Student: The target is a NIPSNAP domain-containing protein from Streptomyces: MTENGTPKLPYTEGSVWSLQFIQVKPGATSKYLDHLRGTWTPLMEEAKRQGVLTGYRILMGPPSGADDWNVLLVVEVPNMSSLDGYGQKIAAIEAGIRNGEHPTGTAELRGVLGAKLVREITLH

The starting nanobody is: QLQLVESGGGLVQAGGSMRLSCAASGTIIFFYMGWHRQAPGKQRELVAKIMFDATKYDDSVKGRFTISRDNTKNTVYLQMNSLKVEDTAVYYCAAATLDGDGPVYWGQGTQVTVSS

Tutor: All structures and outcomes here are computed predictions, untested by experiment.

Student: With sequential numbering, binder Asp101 in CDR3 touches target Pro103 and Thr104 and hydrogen-bonds to Gly105 and Thr106. Is Asp101Tyr predicted to enhance affinity, reduce it, or be neutral?

Tutor: To reduce it sharply. The mutant has no reliable pose. A bulky ring probably cannot reproduce aspartate's hydrogen bonds with this target loop.

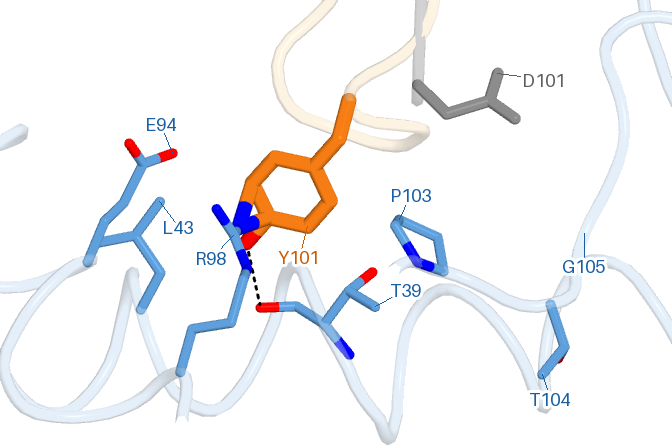
Asp101Tyr, with the old side chain gray, the new one orange and target residues blue, including Pro103, Thr104 and Gly105. Here and below, any dashes link polar atoms that lie close in one sampled model; the text goes by what most predictions agree on, which may be fewer bonds.

Student: Binder Asp53 in CDR2 touches target Gly85 and Gln88 and hydrogen-bonds to Gly87's backbone. Binder Tyr105 in CDR3 bonds to target Val112's backbone. Could Asp53Thr with Tyr105Ile weaken the interaction?

Tutor: Yes, predicted binding is far weaker, with no dependable placement. Lost hydrogen bonds may be responsible, but neither change can be blamed individually.

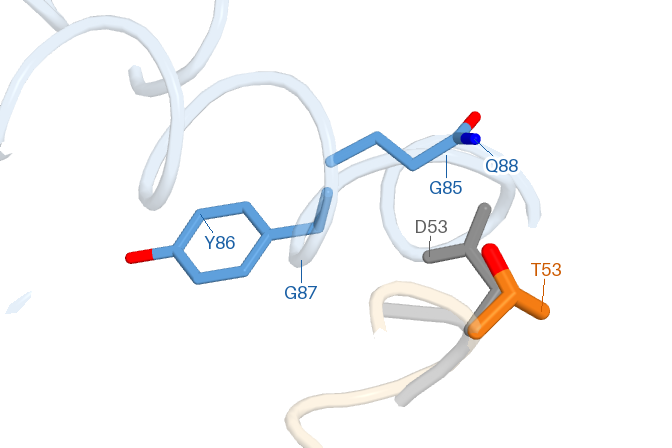
Asp53Thr beside target Gly85, Gly87 and Gln88.

Student: Binder Ile29 in CDR1 rests on target Leu117, and Leu98 in CDR3 on target Ile90. With Ile29Pro and Leu98Val, is binding predicted to drop?

Tutor: Yes, steeply, and the pose is uncertain. Proline might distort its loop, or the shorter valine might not reach its partner.

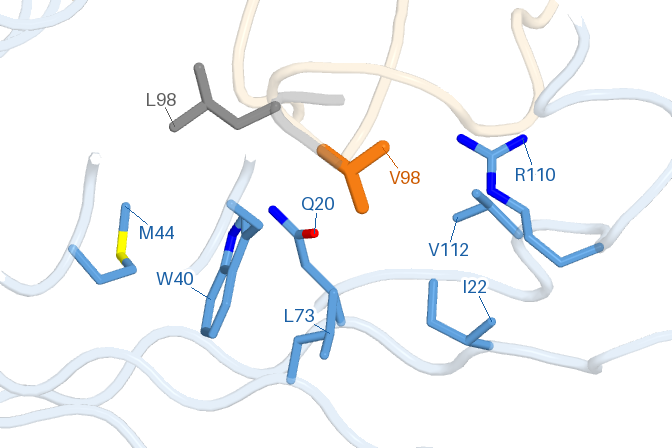
Leu98Val laid onto the earlier design's pose, near target Gln20, Ile22 and Trp40.

Student: Back at binder Asp101, bonded to target Gly105 and Thr106, does Asp101Val make the nanobody stick better?

Tutor: No, modelled binding is much worse, and no convincing complex emerges. Valine is compact, so missing hydrogen bonds explain both this and tyrosine better than bulk alone.

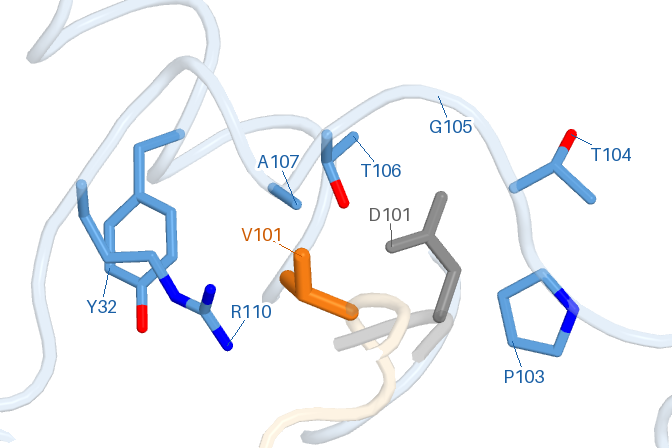
Asp101Val near target Pro103, Gly105 and Thr106.

Student: Asp101Glu keeps the charge against that same target loop. Which way would binding move?

Tutor: Downward, the prediction says. Glutamate touches target Thr104 but loses the hydrogen bonds, and new packing by binder Ile29 and Met51 does not compensate. The loop seems to need aspartate's particular reach.

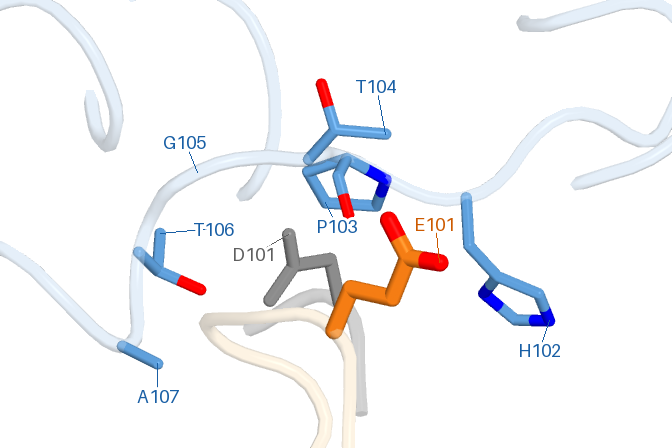
Asp101Glu beside target Thr104, Gly105 and Thr106.

Student: Binder Phe52 in CDR2 lies against target Leu83, Tyr86 and Gly87. Is Phe52Leu enhancing, neutral or detrimental?

Tutor: Enhancing, by prediction, making this the best design so far. Leu52 keeps the Tyr86 contact, binder Met51 gains target Ile90, and binder Asp99 hydrogen-bonds to target Gln20. A smaller side chain may let its neighbours settle against this helical patch.

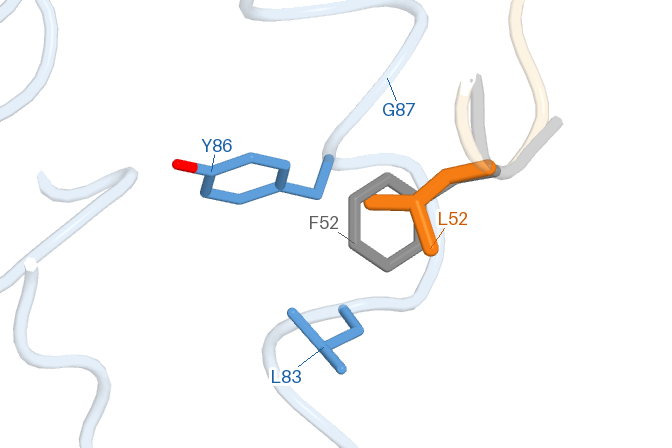
Phe52Leu with target Leu83, Tyr86 and Gly87.

Student: Met51 in CDR2 now meets target Ile90, while Thr97 in CDR3 touches target Gln20 and Val112 and hydrogen-bonds to Arg110. How would you classify Met51Leu with Thr97Gly?

Tutor: As strongly affinity-reducing in the prediction, with no trustworthy pose. Glycine removes a hydroxyl and may loosen the loop, while branched leucine may fit differently from methionine.

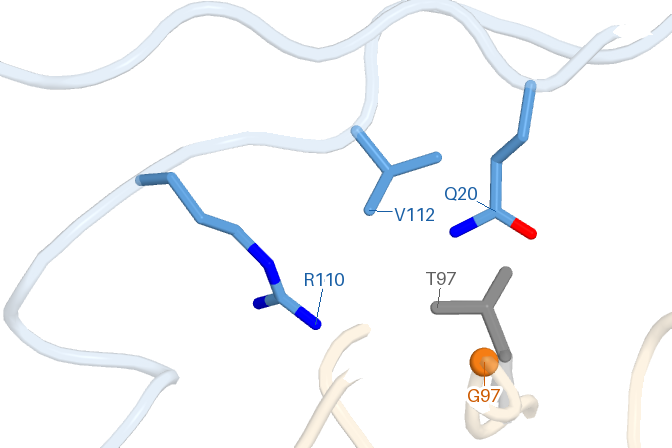
Thr97Gly with target Gln20, Arg110 and Val112.

Student: Gly100 in CDR3 only grazes target His35, Thr106 and Arg110. Could Gly100Asn weaken binding when paired with Met51Ala, opposite target Ile90?

Tutor: Yes, a large loss is predicted, and the new contacts are uncertain. Alanine may leave a gap, or asparagine may crowd the loop.

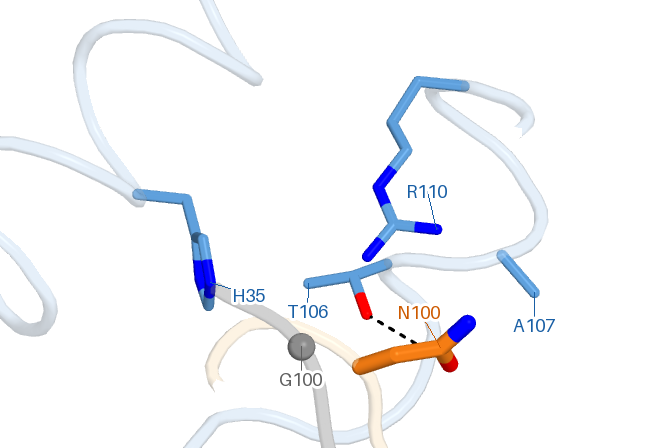
Gly100Asn near target His35, Thr106 and Arg110.

Student: Binder Asp53 now hydrogen-bonds to the backbones of target Gly87 and Gln88. Is binding expected to drop with Asp53Leu alone?

Tutor: Yes, greatly, leaving no credible pose. Leucine's side chain cannot hydrogen-bond, so it probably leaves target backbone groups without a partner.

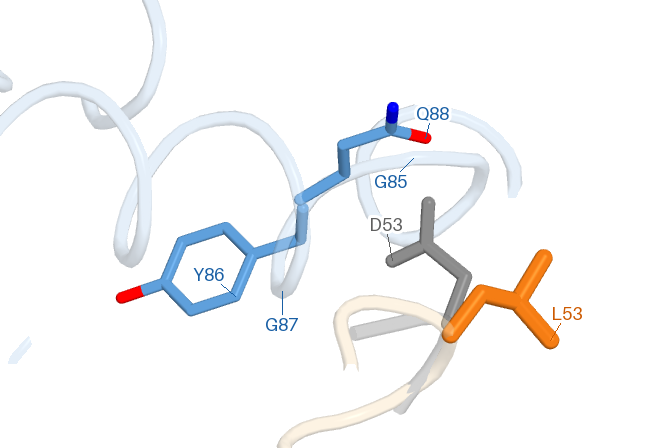
Asp53Leu beside target Gly85, Gly87 and Gln88.

Student: Phe30 in CDR1 contacts target Ser18, Leu83, Tyr86 and Leu117, and Val104 in CDR3 contacts target Val112. Do Phe30Leu and Val104Asp make the binder stick better?

Tutor: Yes, predicted binding improves, and both are carried forward. Leu30 retains only Ser18, Asp104 forms a salt bridge with target Arg110, and binder Asp101 engages its target loop further. The charge pairing plausibly helps, though this mutant cannot separate the changes.

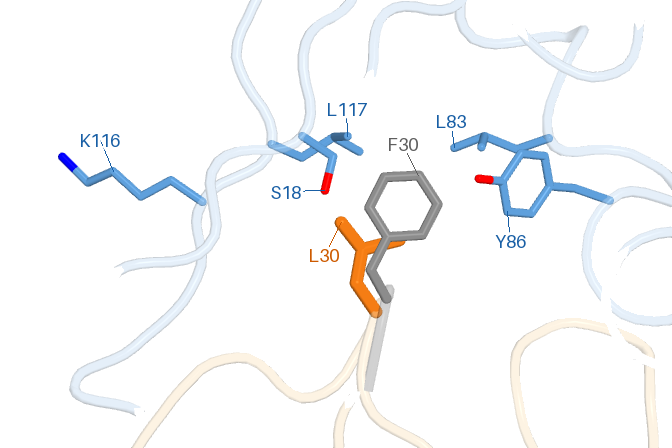
Phe30Leu among target Ser18, Leu83, Tyr86 and Leu117.

Student: The binder's Tyr32, in CDR1, hydrogen-bonds to target Glu94. If the best design so far acquires Tyr32Trp, where does binding go?

Tutor: Upward in the prediction, so the change stays. Tryptophan keeps that bond and adds packing on target Ala91, while binder Leu30 shifts from target Ser18 to Tyr86. The larger ring probably covers more helix while still donating a hydrogen bond.

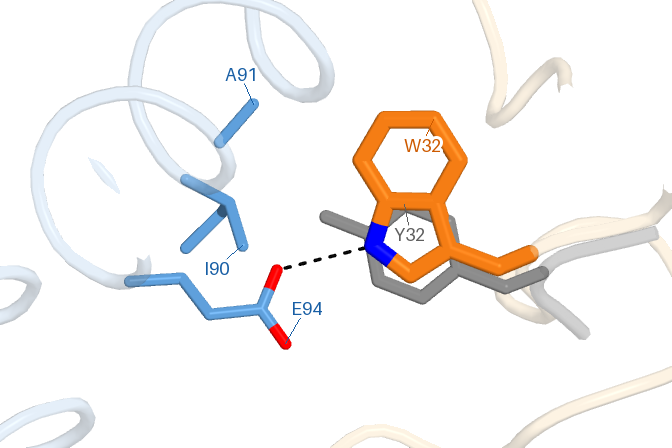
Tyr32Trp with target Ile90, Ala91 and Glu94.

Student: Ala54 in CDR2 sits against target Gly87 and Gln88. What is the effect of Ala54Ser on affinity?

Tutor: It is predicted to be detrimental. Serine touches the same residues, so the contacts do not explain the loss.

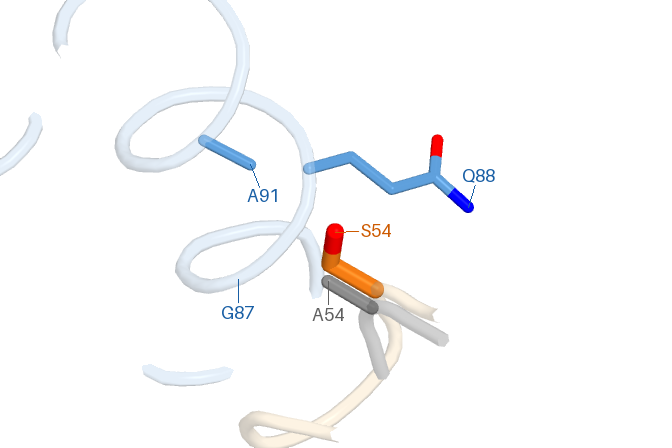
Ala54Ser beside target Gly87 and Gln88.

Student: Binder Ile29 still leans on target Leu117. How would you classify Ile29Leu?

Tutor: As neutral for predicted affinity, so isoleucine stays. Leucine also meets Leu117, suggesting that either hydrophobic shape serves.

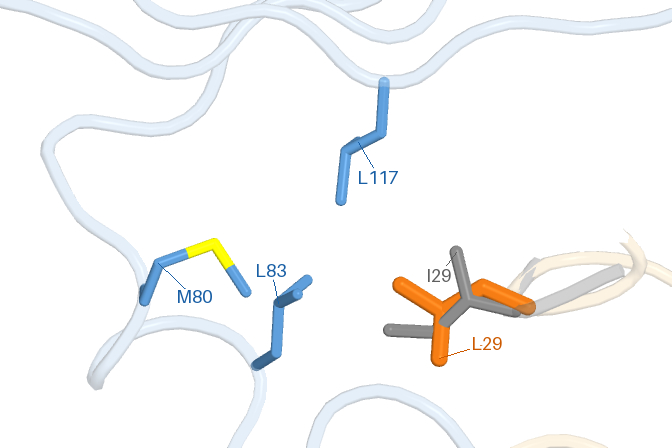
Ile29Leu near target Met80, Leu83 and Leu117.

Student: Binder Leu30 touches target Tyr86. Could reverting it with Leu30Phe weaken the interaction?

Tutor: Unlikely; computed binding is similar, and leucine stays. Phenylalanine regains target Ser18, Leu83 and Leu117, while binder Leu52 loses a contact it had with Leu83. This hints that Val104Asp drove the earlier paired gain, although Trp32 has since been added.

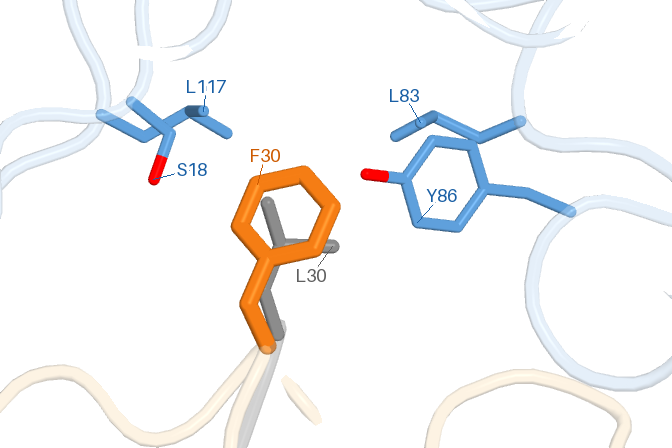
Leu30Phe among target Ser18, Leu83, Tyr86 and Leu117.

Student: Binder Asp104 pairs with target Arg110 and touches Val112. With Asp104Thr, is binding predicted to drop?

Tutor: No, it is predicted to stay level, and aspartate is kept. Threonine hydrogen-bonds to Arg110, so a polar partner may suffice without a charge.

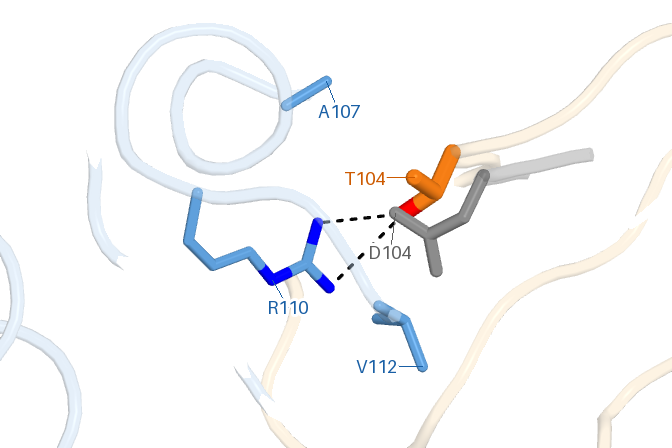
Asp104Thr with target Arg110 and Val112.

Student: Binder Leu98 nestles against target Leu43 and Ile90, and its backbone, like binder Gly100's, bonds to target Arg98. Do Leu98Met and Gly100Asp improve binding?

Tutor: No, predicted binding is far worse. Met98 only brushes target Gln20 and His35, and Asp100 hardly reaches target Pro103. Binder Trp32 and Asp99 also lose their bonds to target Glu94 and Gln20, respectively. CDR3 probably shifts, through either change or both.

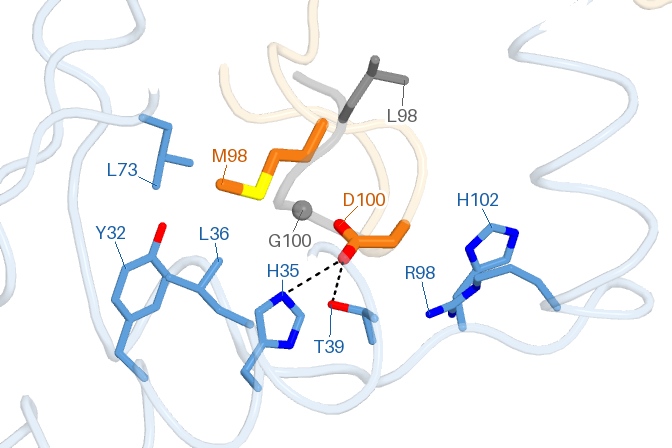
Leu98Met and Gly100Asp near target His35, Leu36 and Arg98.

Student: Which design comes out best overall?

Tutor: The one carrying Phe30Leu, Tyr32Trp, Phe52Leu and Val104Asp, predicted to bind far better than the start: QLQLVESGGGLVQAGGSMRLSCAASGTIILFWMGWHRQAPGKQRELVAKIMLDATKYDDSVKGRFTISRDNTKNTVYLQMNSLKVEDTAVYYCAAATLDGDGPDYWGQGTQVTVSS

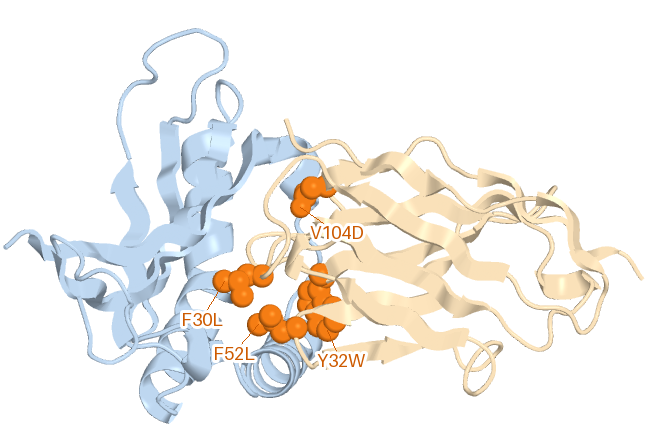
The final complex, with the target pale blue, the binder pale orange and side chains that differ from the start as orange spheres.

Student: What does this target want from a binder?

Tutor: The predictions favor aspartates at binder positions 53 and 101, hydrogen-bonded to target backbone, and a polar partner for target Arg110 at 104. Binder Asp99 also pairs with Arg110, though no mutant tests it. Along the target's helical surface, they favor tryptophan at binder position 32, leucine over phenylalanine at 52, and alanine over serine at 54. Positions 29 and 30 each accept either isoleucine or phenylalanine, respectively, or leucine.

They argue against hydrophobic replacements at 53 or 101, and even against lengthening 101 to glutamate. Binder Met51, Thr97, Leu98, Gly100 and Tyr105 look safest left alone, though that evidence comes only from paired changes.